Fitting a nanobody to a calponin-homology domain

The surface this nanobody covers is a patch of helix and loop where greasy side chains lie among charged ones. It belongs to a calponin-homology (CH) domain-containing protein from Rhabditida. The structures here are modeled, and every effect on binding is a prediction drawn from them, not a measurement.

The target: MAARTNMFKQMDRVNSSTSPRLMNPNSIKDALLRWVQSRIQGYPNVNVTNFSSSWADGMAFCALIHRFAPDAFDFNKLDAKNRRQNFELAFRVAEEHGICPLLEVDDMILMGDRPDWKCVFTYVQCFYKQFRDHP

The starting nanobody: QVQLQESGGGLVQAGGSLRLSCAASGSLDDMISLGWYRQAPGKQRELVAVILSGGTGYADSVKGRFTISRDNAKNTVYLQMDSLRPEDTAVYYCNARLWTNPGERYWGQGTQVTVSS

Predicted structure:
């Protein structure tokens, strides 16, 4: 609960000092989605349009952590078919860079093509919190 | 910290059904994931079903036969096991991961399920 709500709590605080309309739940999801898209611009064959199916093969997680840790691995050697390996790599590198390990590889594999959007959204919020000041 | 207590295991004939229960000592809303694992003799423990805040997942070996569900008012997770087969024989363990300590797994003591031919 605490990790899942951190970005919402910060956005609620901003809403209290600005317009509440700007921070409704759909606006928060859209803002985070656009942040992700901006940060992974240029990564081949990664197209993030949601917080569920776009993340099912692990490539989007790899792109996102690689953007902030480009020396951790060679993105161009990854294969979307190797879902377990992609999740293992992304979650390990992310944890090494301070991202709370909310997602488990086995859970993501069992969810198949439709990962739980709330859990993915909450985990991606951790990336935003950690890297929001990163160029 | 959470304590988990499984119940509902037993001996059943092939083709039969069992419903496992897992009572948690705290609110299920505090949990990232709730899952059922099983371990047959000489095998590694394997995840068979998981429930998160908005979805469920199943191992291929149990899809269409097992259903995971939760009752938040009773702080209880269920595994409905239908069309049971001898290969489903195992100790079944309830597992939880908490938002406050996501690196830790909490386990029940397990409940034996035996499916006779």
């Amino acid at each position: 609960m605490a990790a899942r709500t951190n970005m919402f709590k910060q956005m609620d605080r901003v809403n209290s000092s600005t317009s509440p309309r700007l921070m409704n739940p759909n606006s928060i999801k859209d803002a985070l989605l656009r942040w992700v898209q901006s940060r992974i611009q240029g990564y081949p064959n990664v197209n993030v349009t949601n917080f569920s199916s776009s993340w099912a093969d692990g490539m989007a997680f790899c792109a996102l952590i690689h953007r902030f840790a480009p020396d951790a691995f060679d993105f161009n050697k990854l294969d979307a078919k190797n879902r377990r390996q992609n999740f293992e790599l992304a979650f390990r590198v992310a944890e090494e860079h301070g991202i709370c390990p909310l997602l488990e590889v086995d859970d993501m594999i069992l969810m198949g093509d439709r990962p739980d959007w709330k859990c993915v959204f909450t985990y991606v919020q951790c990336f935003y919190k950690q890297f929001r000041d990163h160029p | 910290q959470v304590q988990l207590q499984e119940s509902g295991g037993g001996l059943v004939q092939a083709g039969g059904s069992l419903r496992l229960s897992c009572a948690a000592s705290g609110s299920l809303d505090d949990m990232i994931s709730l899952g059922w694992y099983r371990q047959a003799p000489g095998k590694q423990r394997e995840l068979v079903a998981v429930i998160l805040s908005g979805g469920t997942g199943y191992a291929d070996s149990v899809k269409g036969r097992f259903t995971i569900s939760r009752d938040n008012a009773k702080n209880t997770v269920y595994l409905q096991m239908d069309s049971l087969r001898p290969e489903d024989t195992a100790v079944y363990y309830c597992n939880a991961r908490l938002w406050t300590n996501p690196g830790e797994r909490y386990w029940g003591q397990g409940t034996q399920v035996t499916v006779s031919s």

Numbering runs sequentially along each chain, with no antibody scheme. At the start, the binder's CDR2 loop meets the target's Leu110, Met111, Asp116 and Cys119, while CDR3 lies along the stretch from Cys100 to Glu104. Each round makes changes to the template, the best design so far.

Round 1 puts asparagine in place of Leu52 and tyrosine in place of Gly54, and predicted affinity falls sharply. Leu52 had rested against the target's Met111, Asp116 and Cys119, and the backbone of Gly54 had hydrogen-bonded to Asp116. The variant cannot be placed reliably on the target. Lost hydrophobic contact or crowding by the new ring could be responsible.

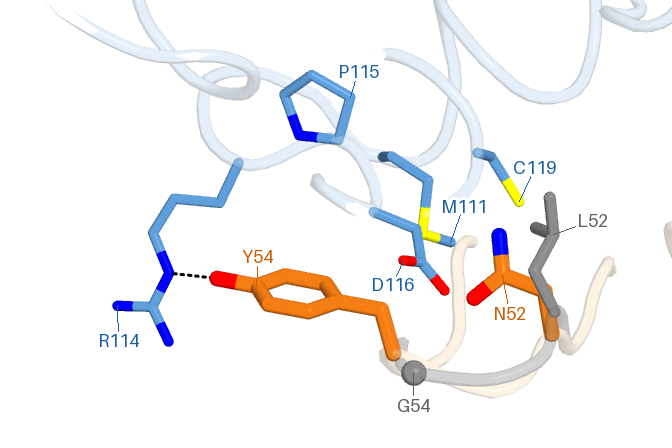
Asparagine for Leu52 and tyrosine for Gly54 near the target's Met111, Asp116 and Cys119, with old side chains gray, new ones orange and target residues blue. Here and below, any dashes link polar atoms that lie close in one sampled model; the text goes by what most predictions agree on, which may be fewer bonds.

Round 2 tries arginine in place of Gly55 and histidine in place of Arg105. Predicted affinity rises greatly, and this becomes the template. Gly55 offered a backbone hydrogen bond to the target's Asp116. Arginine instead lies along Arg114 and Asp116 and hydrogen-bonds to the Arg114 backbone, despite the neighboring positive charge. His105 stays against the target's Glu104, with a hydrogen bond replacing the salt bridge. Arginine's added reach is a plausible source of the gain, but the two changes are not separated.

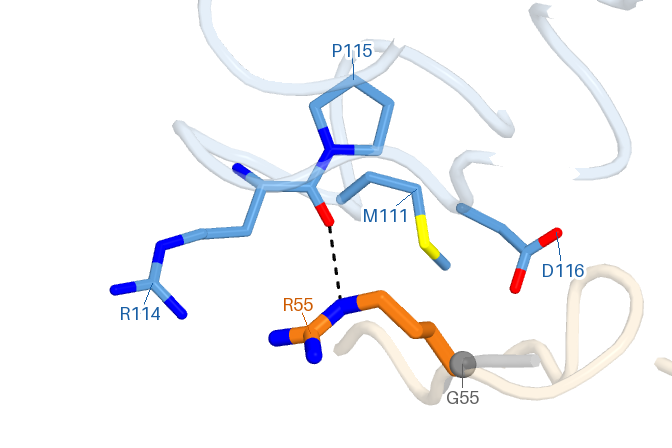
Arginine for Gly55 beside the target's Met111, Arg114 and Asp116.

In round 3, asparagine in place of Arg55 and tyrosine in place of Arg97 make the nanobody far less likely to bind, by the model. Arg55 had reached the target's Arg114, while Arg97 had a salt bridge to Asp107 and a hydrogen bond to the Leu102 backbone. No dependable arrangement of the complex emerges. Both changes remove positive charge near acidic target residues, so either could be costly.

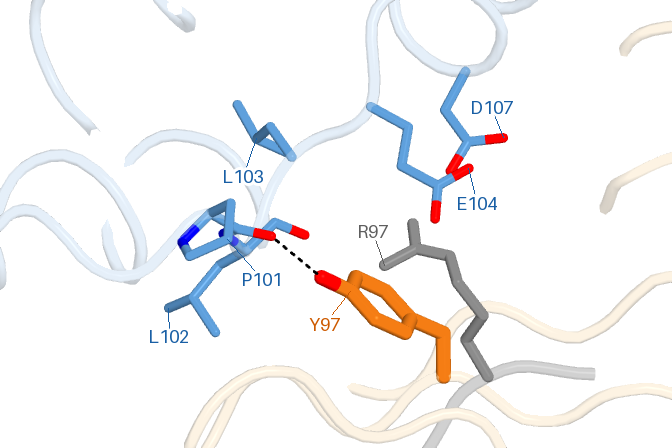
Tyrosine for Arg97 near the target's Leu102, Glu104 and Asp107.

Round 4 brings glutamate in place of Gly54 and isoleucine in place of Thr56. The pair is computed to be favorable and joins the template. Glu54 keeps the backbone hydrogen bond to the target's Asp116, adds contact with Trp117 and forms a salt bridge with Lys118. Ile56, like the threonine, only grazes Met111. The contacts suggest glutamate contributes more, though it is not tested alone.

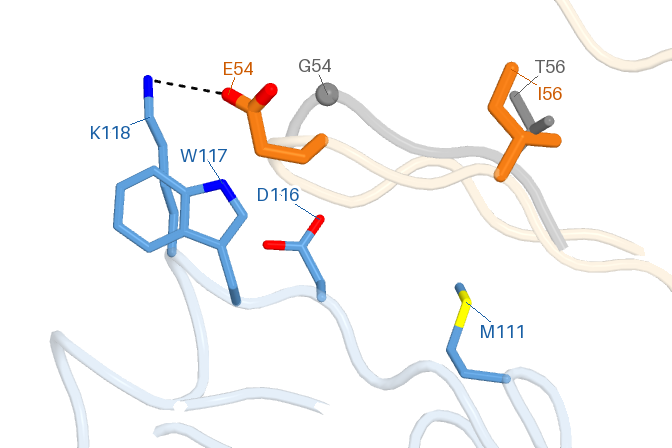
Glutamate for Gly54 and isoleucine for Thr56 by the target's Met111, Asp116 and Lys118, with the old binder laid onto the new pose.

With asparagine in place of Ser53 in round 5, predicted affinity increases, and the change is carried forward. Serine had touched the target's Lys118 and bonded to Asp116 through a backbone hydrogen bond. Asparagine hydrogen-bonds to Asp116 and nestles against both it and Cys119. The binder's Ile32, Leu52 and Trp99 also come into contact with Cys119, while Glu54 loses some contact. The benefit may come from this closer fit around the cysteine.

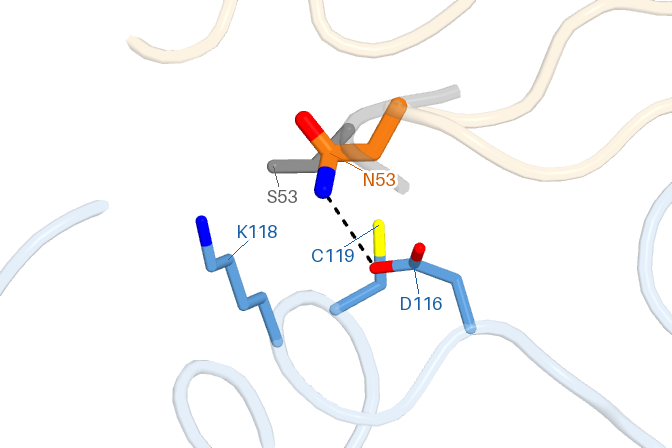
Asparagine for Ser53 among the target's Asp116, Lys118 and Cys119.

Round 6 has methionine in place of Tyr58 and aspartate in place of Asn101, and predicted affinity is about level, so the template stays. Either side chain at 58 only brushes the target's Leu110, and neither at 101 makes a lasting contact. There seems little to gain or lose at these spots.

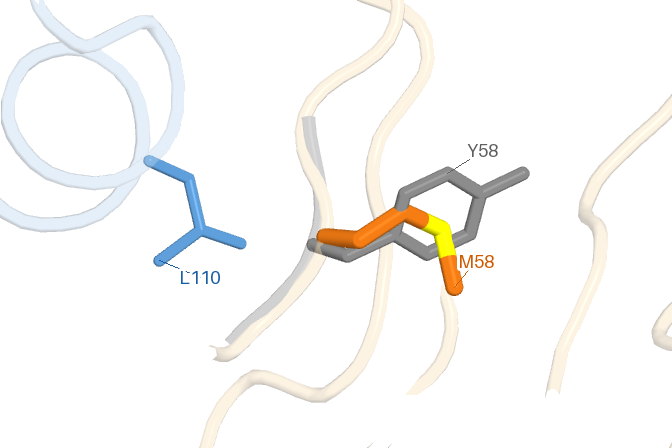
Methionine for Tyr58 near the target's Leu110.

Threonine in place of Arg55 and proline in place of Gly57, in round 7, are expected to hurt badly. Threonine touches the target's Asp116 but gives up arginine's contacts with Met111 and Arg114. Proline presses on Leu110 and Met111, which glycine hardly reached. The binder shifts, gaining some contacts but losing Asn53's hydrogen bond to Asp116 and Val50's hold on Leu110. A shorter side chain, a stiffer loop or both may be at fault.

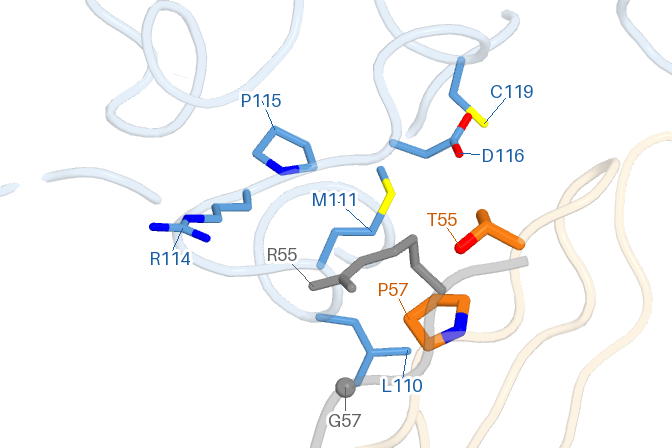
Threonine for Arg55 and proline for Gly57 near the target's Leu110, Met111, Arg114 and Asp116.

Round 8 puts methionine in place of Leu52 and glycine in place of Asn53, with little difference in predicted affinity, and neither is kept. Methionine preserves leucine's contacts with the target's Met111 and Cys119 and also reaches Met108. Glycine loses the hydrogen bond to Asp116, while the binder's Ser33 gains one to Asp107. Gains and losses may cancel, so asparagine looks useful without being indispensable.

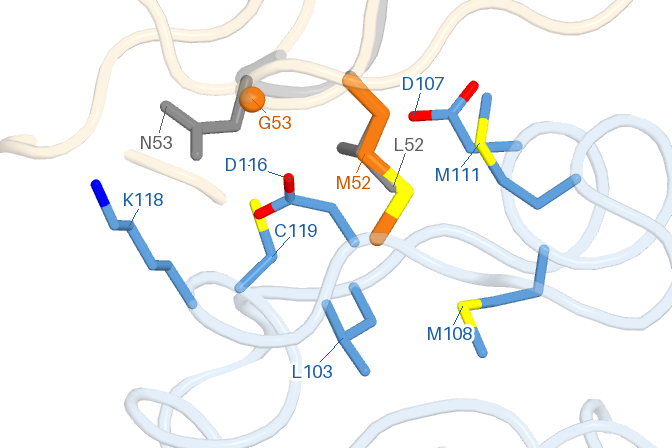
Methionine for Leu52 and glycine for Asn53 by the target's Met108, Met111, Asp116 and Cys119.

In round 9, methionine in place of Gly103 is computed to be unfavorable. It lies against the target's Pro101, which glycine only skimmed, so the contacts do not explain the loss. Perhaps CDR3 needs glycine's backbone freedom here.

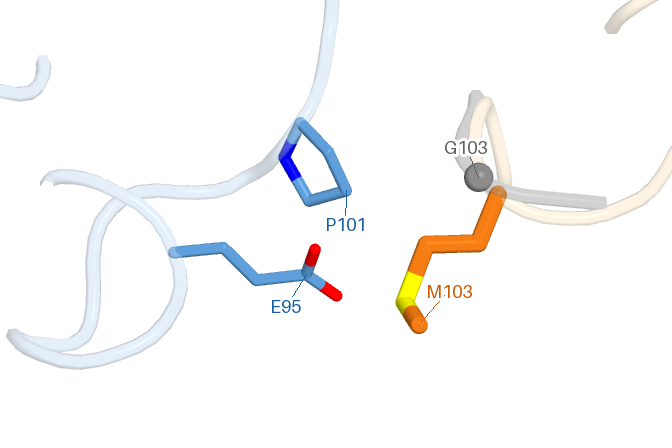
Methionine for Gly103 near the target's Glu95 and Pro101.

Round 10 tests proline in place of Arg55, and predicted affinity decreases steeply. Arginine had spanned the target's Met111, Arg114 and Asp116, and the variant finds no convincing position on the target. This lone change shows that position 55 matters to the prediction. Proline may distort the loop, but lost reach would also fit the earlier results with asparagine and threonine.

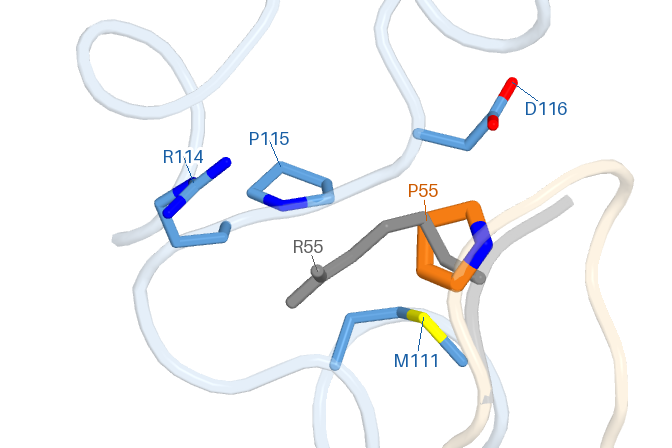
Proline for Arg55 near the target's Met111, Arg114 and Asp116, with the variant laid onto the earlier design's pose.

Asparagine in place of Tyr58, in round 11, is expected neither to help nor to hurt, and tyrosine stays. Both residues sit at the fringe of the target's Leu110. As with methionine, the position appears indifferent to side-chain chemistry.

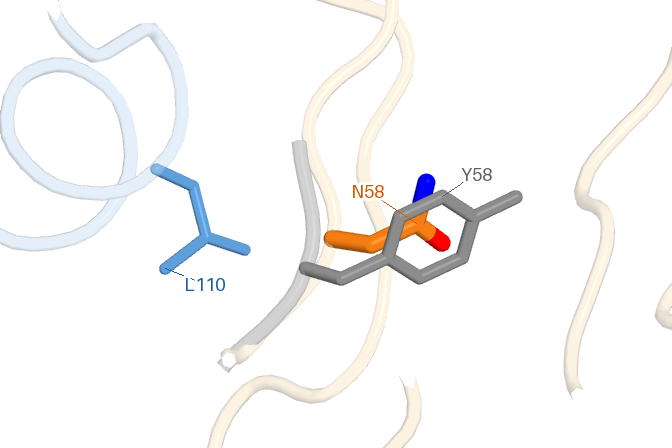
Asparagine for Tyr58 near the target's Leu110.

Round 12 puts tyrosine in place of Asn53, and the nanobody is much less likely to bind, by the model. The ring keeps contact with the target's Asp116 and Cys119 and adds Phe8 and Lys118. However, positions 53 and 54 both lose their hydrogen bonds to Asp116, and the binder's Trp99 leaves Cys119. Since glycine was tolerated alongside Met52, bulk seems a likelier problem than the missing bonds alone.

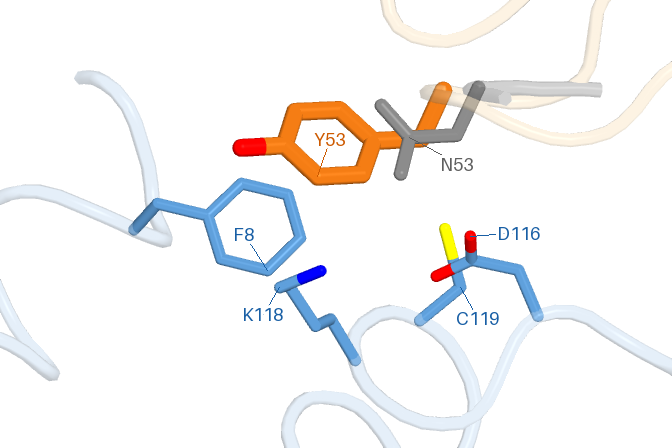
Tyrosine for Asn53 among the target's Phe8, Asp116, Lys118 and Cys119.

Round 13 combines valine in place of Ile32 with aspartate in place of Asn101, and predicted affinity falls. Isoleucine in CDR1 bridged the target's Leu102 and Cys119, whereas the shorter valine reaches only Leu102. Position 101 again has no stable contact. The same aspartate was part of a neutral pair in round 6, which makes valine the likelier cause.

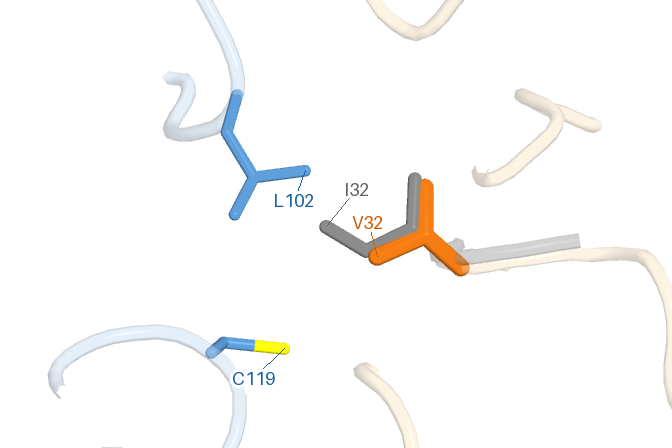
Valine for Ile32 beside the target's Leu102 and Cys119.

With proline in place of Ile56 in round 14, predicted affinity holds roughly steady, and the template is unchanged. Both side chains make only glancing contact with the target's Met111. The binder's Glu54 loses its backbone hydrogen bond to Asp116, apparently at little cost.

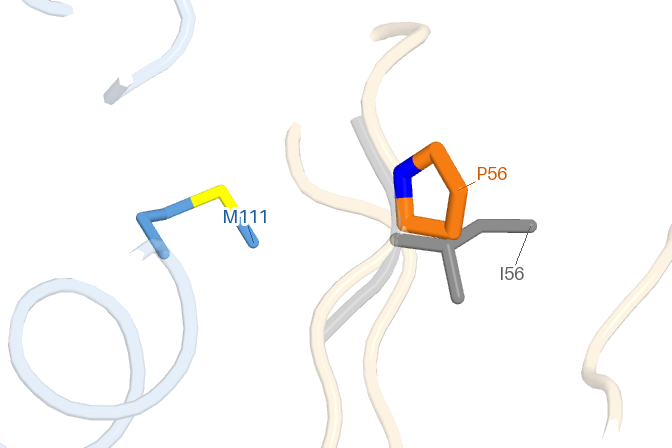
Proline for Ile56 near the target's Met111.

In round 15, valine in place of Pro102 is computed to be about neutral and is not adopted. Valine covers the target's Cys100, Pro101 and Leu102 just as proline does. A compact nonpolar side chain seems sufficient here, with or without the ring.

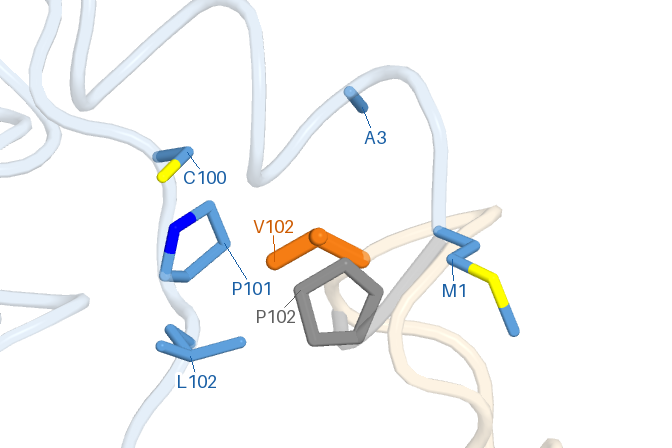
Valine for Pro102 against the target's Cys100, Pro101 and Leu102.

Round 16 tries serine in place of Thr100 and lysine in place of His105. The nanobody is about as likely to bind, by the model, so the template stands. Threonine had no persistent contact, and serine just brushes the target's Met1. Lysine trades histidine's hydrogen bond and close contact with Glu104 for a salt bridge, suggesting that either kind of pairing serves.

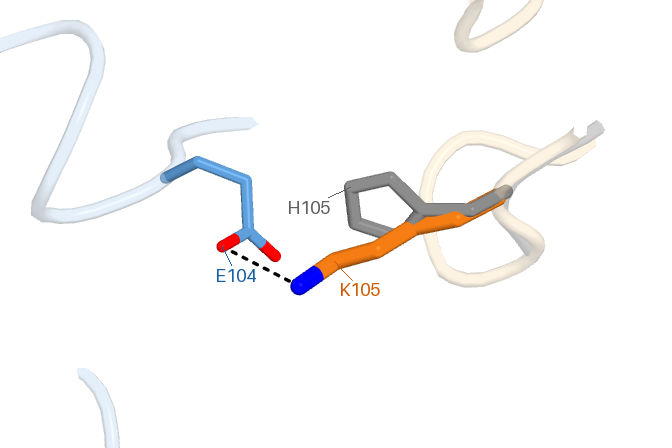
Lysine for His105 beside the target's Glu104.

Round 17 puts serine in place of Ile32 and aspartate in place of Leu52, which is expected to hurt severely. The original side chains both met the target's Cys119, with Ile32 also on Leu102 and Leu52 on Met111. The variant has no trustworthy modeled fit. Polar groups probably suit this greasy patch poorly, and aspartate may also be repelled by nearby acidic residues, though the effects cannot be separated.

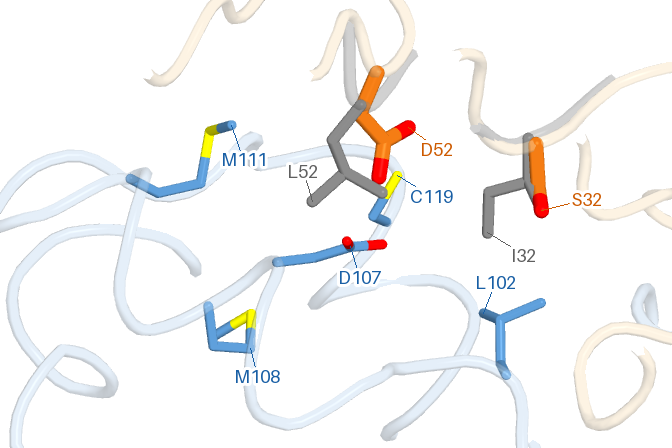
Serine for Ile32 and aspartate for Leu52 near the target's Leu102, Met111 and Cys119, with the variant laid onto the earlier design's pose.

The best design overall is the template from round 5, carrying Asn53, Glu54, Arg55, Ile56 and His105. Its predicted affinity is far above the starting nanobody's, and its interface is modeled with confidence.

Its sequence: QVQLQESGGGLVQAGGSLRLSCAASGSLDDMISLGWYRQAPGKQRELVAVILNERIGYADSVKGRFTISRDNAKNTVYLQMDSLRPEDTAVYYCNARLWTNPGEHYWGQGTQVTVSS

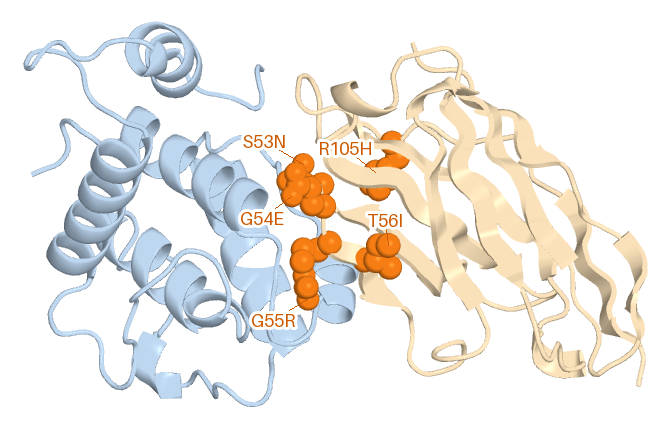
The final complex, with the target pale blue, the binder pale orange and side chains that differ from the start as orange spheres.

For this target, the predictions favor a hydrophobic center with polar partners around it. The binder's Ile32, Leu52 and Trp99 gather around the target's Cys119, while Leu47 and Val50 cover Leu110. Position 32 appears to need isoleucine's length, position 52 a side chain such as leucine or possibly methionine, and position 102 a compact nonpolar one.

Around the target's Asp116, they favor a modest hydrogen-bonding residue at binder position 53 and arginine's reach at 55. Glutamate fits at 54, although its salt bridge to Lys118 is not a steady feature of the final model. On the other side, Arg97 pairs with the target's Asp107, and histidine or lysine at 105 meets Glu104. Positions 56 and 58 look permissive. The predictions weigh against a bulky ring at 53, proline at 55 and methionine at 103 and, from paired changes only, against polar residues at 32 or 52, short ones at 55 and the loss of Arg97.